Engineer: The target is a phage tail assembly chaperone protein from Alphaproteobacteria: MTERVRLSNRRPSELIDFEFRGRPYILGLSRYRDGRVSEVFIDAPKAATDAGSDARDAAVALRIAFQHGVPADAIRAAVTREADGTAAGIVGAALDIIAGG

The starting design is a 93-residue minibinder: SIKRYIFYFDFDDDFDEDDVRLTYAFGSWVARFADRKGYRRVSQLSDDEFNQVYDDFRNYALDDPSLSDDDRRELRRRIRRVRRVLRNAVRNN

Where do they meet?

Analyst: The binder's first strand and the following loop form backbone hydrogen bonds with target Asn9, Arg11, Ser13, Leu15 and Asp17. Its first helix lies across the target's sheet, setting binder Tyr24 against target Ser13, Leu15, Glu39 and Phe41. All structures and binding effects here are computed, not measured.

Engineer: With the start as the incumbent, what do V20I and R32K do in the first helix?

Analyst: Predicted affinity holds steady. Binder Val20 only grazes target Arg11, whereas Ile20 rests against Phe41. Binder position 32 trades target Ile26 for Asp17, which also gains a hydrogen bond from binder Ser28. Neither replacement is kept.

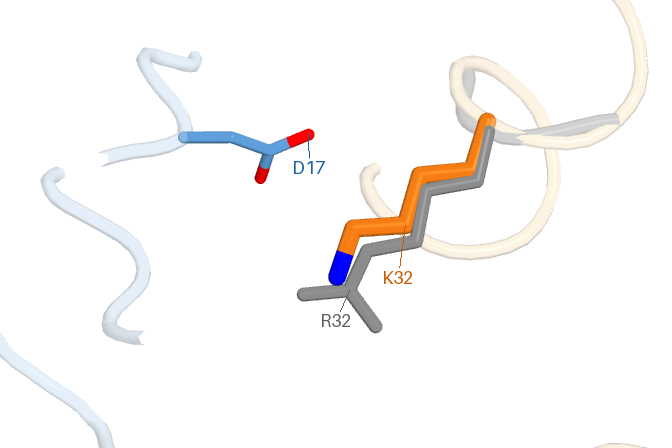
R32K beside target Asp17, with the old binder laid onto the new pose, the old side chain gray, the new orange and target residues blue. Throughout, dashed lines are the polar contacts of just the one model drawn; some don't hold up in repeat predictions, and the text doesn't count them.

Engineer: And R32K alone?

Analyst: Again, predicted affinity hardly moves. Lysine gives up arginine's contact with target Ile26 and forms a salt bridge with target Asp17, perhaps an even exchange. The incumbent stays.

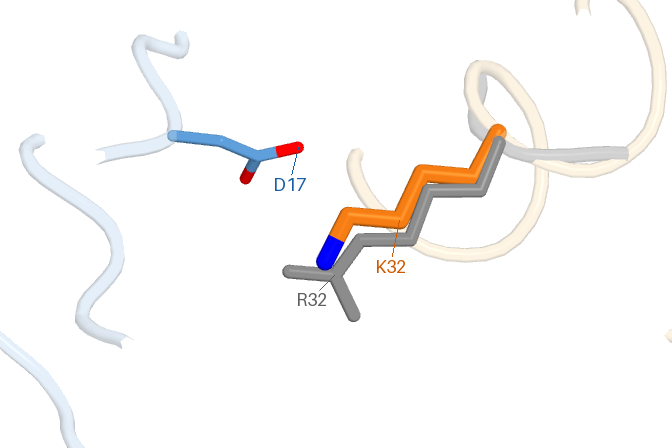
R32K and target Asp17, with the old binder superimposed on the new pose.

Engineer: What about E17D, in the same helix?

Analyst: Predicted affinity rises, making this the incumbent. Binder Glu17 scarcely reaches target Arg63, while the aspartate forms salt bridges with target Arg4 and Arg63. The charge is unchanged, so the shorter side chain probably positions it better.

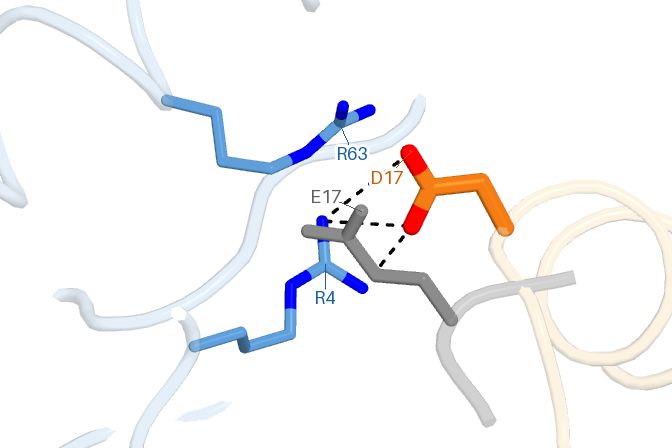
E17D with target Arg4 and Arg63.

Engineer: How does F9A fare in the strand?

Analyst: Predicted affinity falls, so Phe9 stays. Its ring lies against target Ser13 and Leu15, and its backbone bonds to Arg11. Alanine makes only glancing contacts and loses that bond, suggesting that the ring helps hold the strand in place.

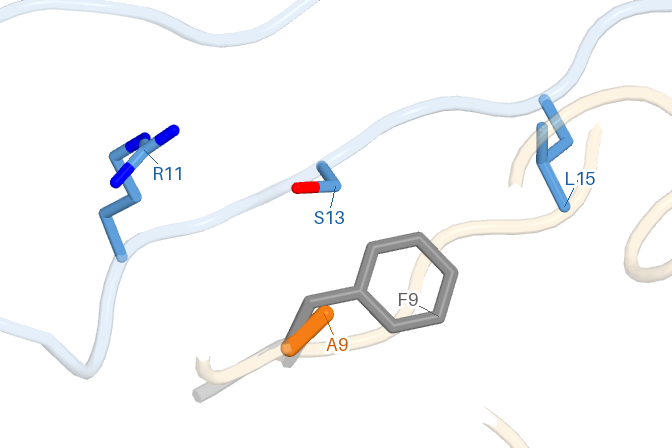
F9A with target Arg11, Ser13 and Leu15.

Engineer: What follows from R40K, in a loop?

Analyst: There is no real change in predicted affinity, and the incumbent stands. Both side chains are positive, and neither makes lasting contact with the target.

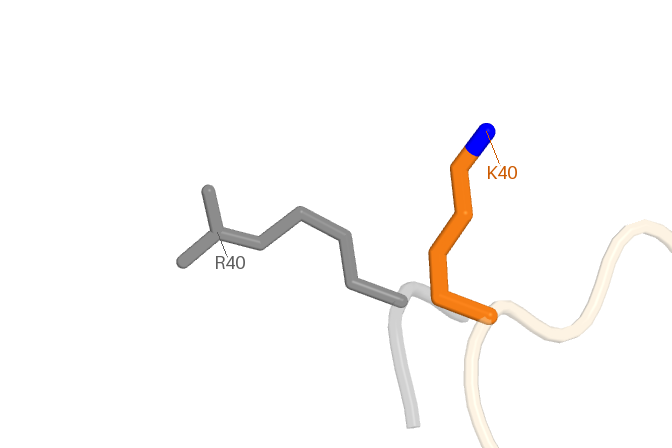
R40K, with no target residue near enough to draw.

Engineer: And I6T, in the strand?

Analyst: Predicted affinity stays level, so Ile6 remains. Either residue only brushes target Ser13 and Glu14. Both are beta-branched and suit a strand, which may explain the tolerance.

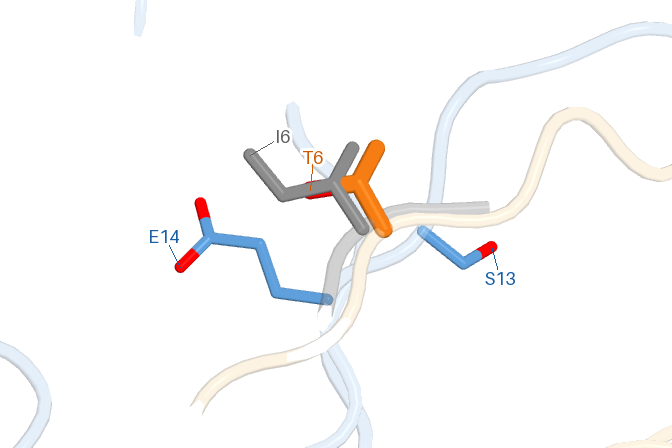
I6T with target Ser13 and Glu14.

Engineer: The next step combines Y8T in the strand with D18E in the first helix. What happens?

Analyst: Predicted affinity rises, and both join the incumbent. Binder Tyr8 leans on target Pro12, whereas Thr8 meets Arg10. Binder position 18 has no stable target contact before or after, but binder Arg21 gains a salt bridge with target Asp43. Since the replacements arrive together, neither can take the credit alone.

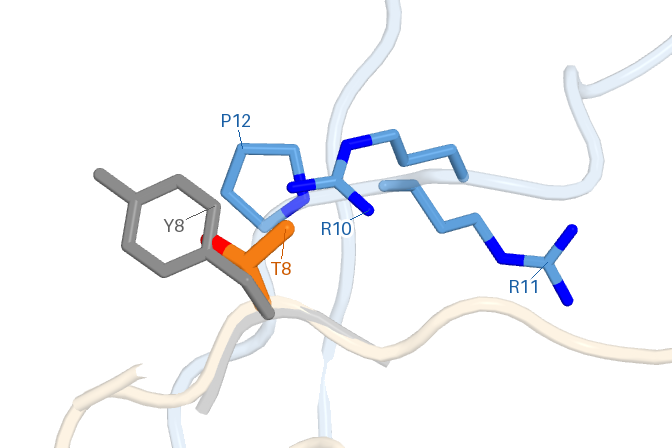
Y8T with target Arg10, Arg11 and Pro12.

Engineer: What about K3R in the strand with F11Y in the following loop?

Analyst: The pair leaves predicted affinity about the same and is not kept. The backbone bonds to target Asp17 and Asn9 survive, and tyrosine lies against target Arg11 as phenylalanine does. Keeping the charge and the ring seems to preserve what matters.

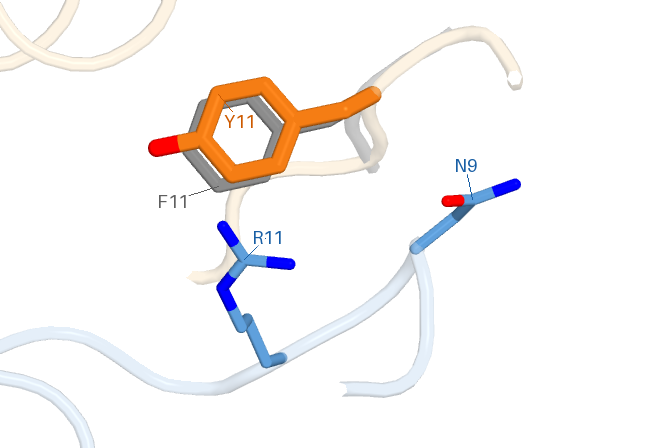
F11Y with target Asn9 and Arg11.

Engineer: And D12T, in that loop?

Analyst: Predicted affinity is essentially unchanged. Both residues merely skim target Asn9, so the negative charge appears to contribute little. The incumbent keeps Asp12.

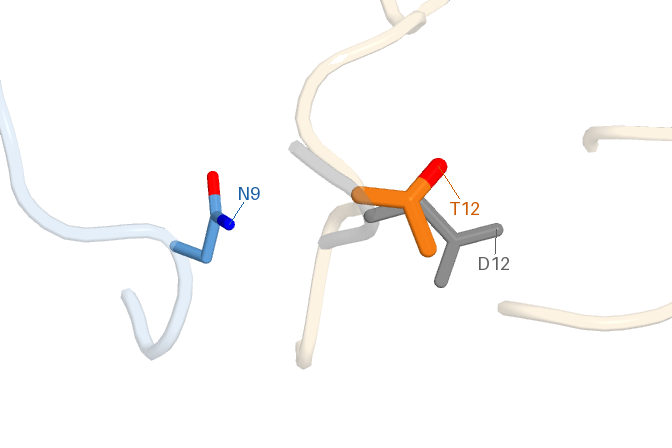
D12T with target Asn9.

Engineer: How does S28A do in the first helix?

Analyst: It makes little difference to predicted affinity, and Ser28 stays. Either small side chain sits against target Ile26, suggesting that the hydroxyl is dispensable.

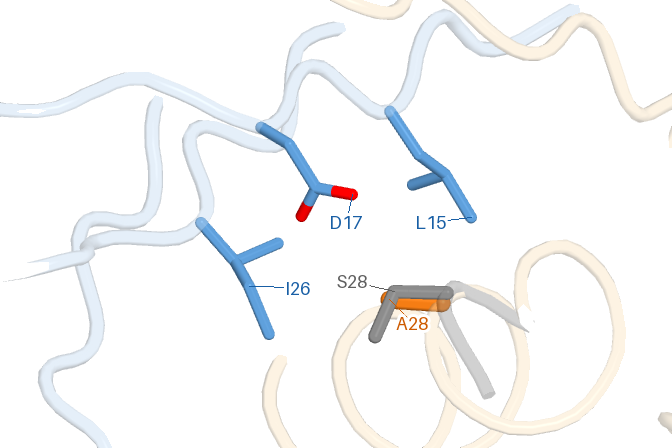
S28A with target Leu15, Asp17 and Ile26.

Engineer: What does R21D do in that helix?

Analyst: Predicted affinity falls sharply, so Arg21 is retained. Though close to the target's positive Arg56, the arginine lies against target Phe41 and pairs with Asp43. Aspartate loses these contacts and bridges to target Arg63, while binder Asp17 loses its own bridge there. Shortening the side chain and reversing its charge probably disrupts both packing and charge pairing.

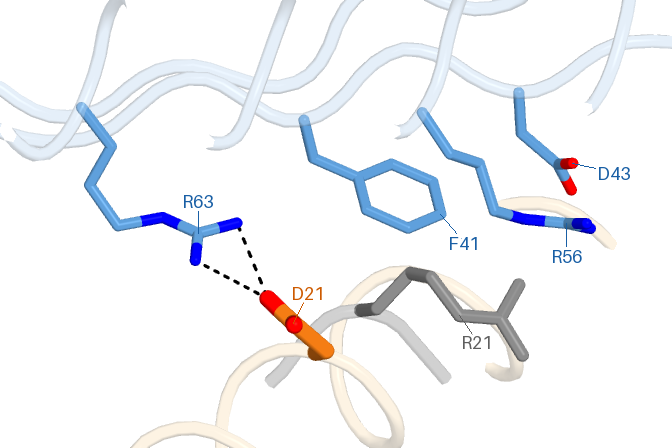
R21D with target Phe41, Asp43, Arg56 and Arg63.

Engineer: And its neighbour, V20W?

Analyst: This brings a large fall in predicted affinity, and the incumbent stands. Binder Val20 now rests on target Phe41, but tryptophan meets Arg11 and Glu39 instead. Binder Tyr24 loses its hydrogen bond to target Ser13, and binder Tyr5 its contact with target Leu15. The bulky ring likely unsettles the surrounding fit.

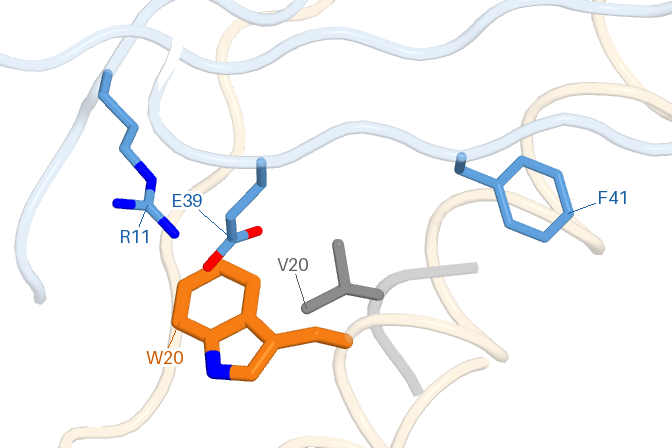
V20W with target Arg11, Glu39 and Phe41.

Engineer: What comes of F11N, in the loop after the strand?

Analyst: Predicted affinity falls steeply, so Phe11 stays. Asparagine keeps the backbone bond and contact with target Asn9 but loses the packing against target Arg11. Tyrosine preserves that packing and is tolerated in the earlier pair, so an aromatic face against the arginine seems important.

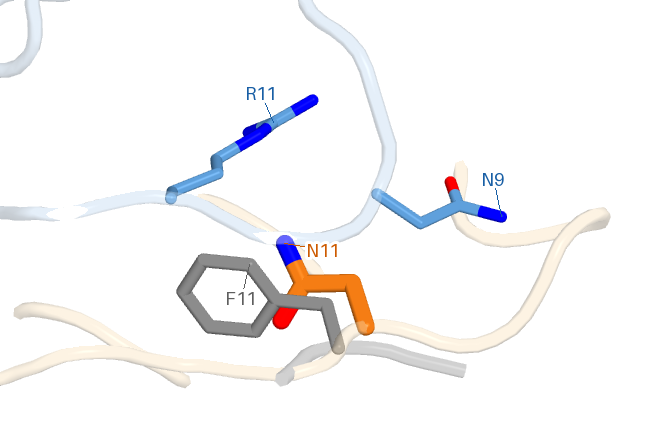
F11N with target Asn9 and Arg11.

Engineer: How about F9D, in the strand?

Analyst: The fall in predicted affinity is large, and Phe9 remains. Aspartate loses the backbone bond to target Arg11 and only grazes Arg10 and Ser13. Binder Phe11 also loses its bond to target Asn9. As with alanine, the ring is missing, and the cost of stripping water from a charged group may add to the damage.

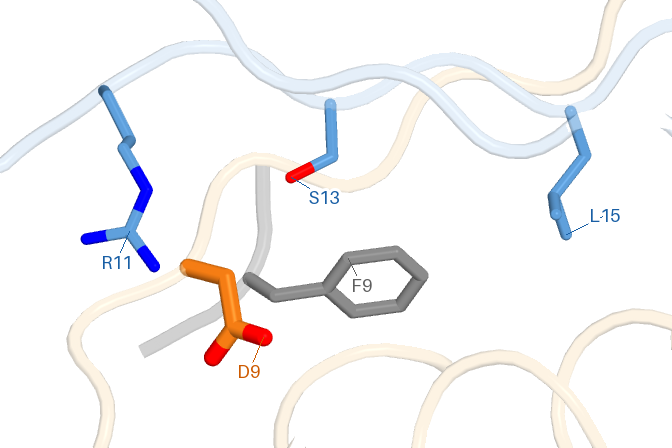
F9D with target Arg11, Ser13 and Leu15.

Engineer: And F7I, on the same strand?

Analyst: Predicted affinity rises, giving a new incumbent. Isoleucine keeps the backbone bond to target Ser13 but gives up the ring's contact with Leu15. Binder Phe9 now reaches that leucine, and binder Thr8 meets target Pro12. A smaller, strand-favoring residue may let its neighbours settle closer.

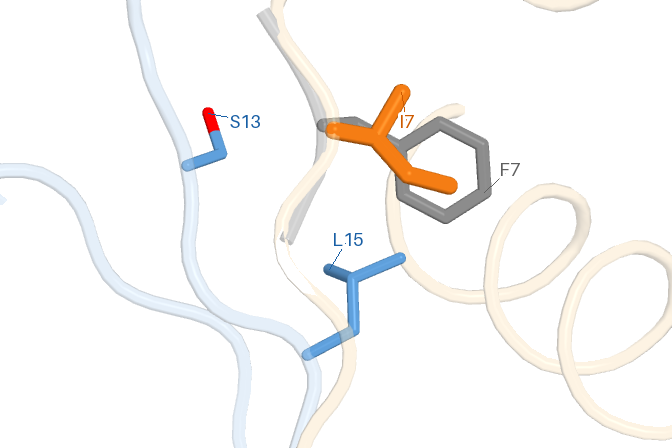
F7I with target Ser13 and Leu15.

Engineer: What happens with G27L, in the first helix?

Analyst: Predicted affinity falls, so Gly27 stays. Leucine presses against target Leu15, which glycine hardly reaches, and binder Tyr24 gains hydrogen bonds to target Leu29 and Ser30. However, binder Phe9 leaves target Leu15, binder Thr8 leaves target Pro12, and binder Arg32 loses a salt bridge with target Asp17. The added bulk may displace more useful contacts.

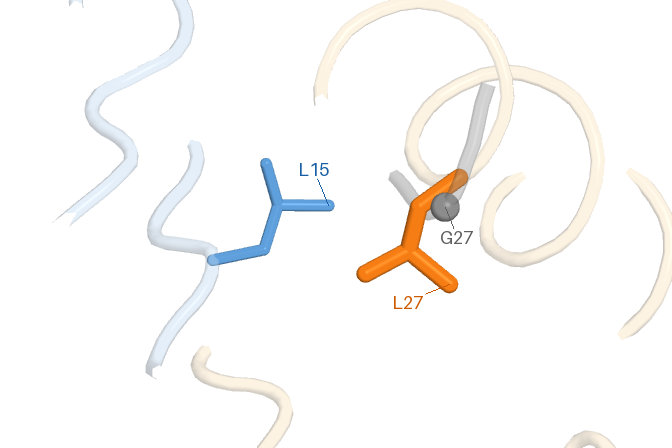
G27L with target Leu15.

Engineer: Which design is best overall?

Analyst: The incumbent carrying F7I, Y8T, E17D and D18E, with a confidently modelled interface and predicted affinity far above the start: SIKRYIITFDFDDDFDDEDVRLTYAFGSWVARFADRKGYRRVSQLSDDEFNQVYDDFRNYALDDPSLSDDDRRELRRRIRRVRRVLRNAVRNN

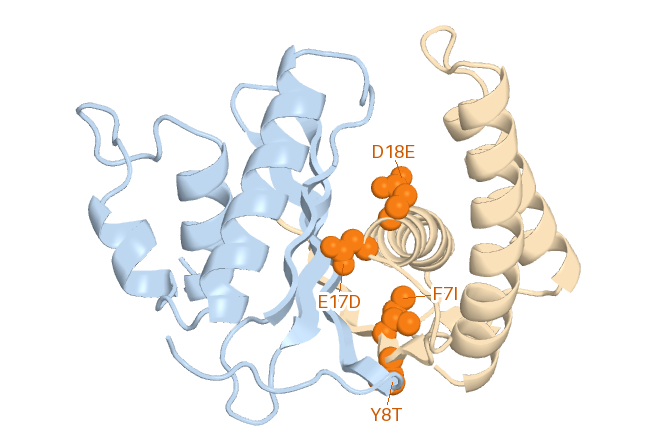
The whole final complex, with the target pale blue, the binder pale orange and side chains that differ from the start as orange spheres.

Engineer: What does this target want from a binder?

Analyst: The predictions favor a strand and loop that pair with the target's backbone from Asn9 to Asp17, through binder positions 3, 5, 7, 9 and 11. They prefer phenylalanine at 9 against target Ser13 and Leu15, an aromatic ring at 11 against target Arg11, and isoleucine over phenylalanine at 7. Binder Thr8 and Glu18 are supported only as a pair.

On the binder's helix, they favor aspartate at 17 near target Arg63, a modest hydrophobic residue at 20 against target Phe41, and arginine at 21 reaching target Phe41 and Asp43. Binder Tyr24 lies across the sheet, though no replacement tests it. Binder positions 6, 12, 28, 32 and 40 tolerate the mild changes tried. The replacements to avoid, by these predictions, remove the ring at 9 or 11, put an acid at 21, or add substantial bulk at 20 or 27.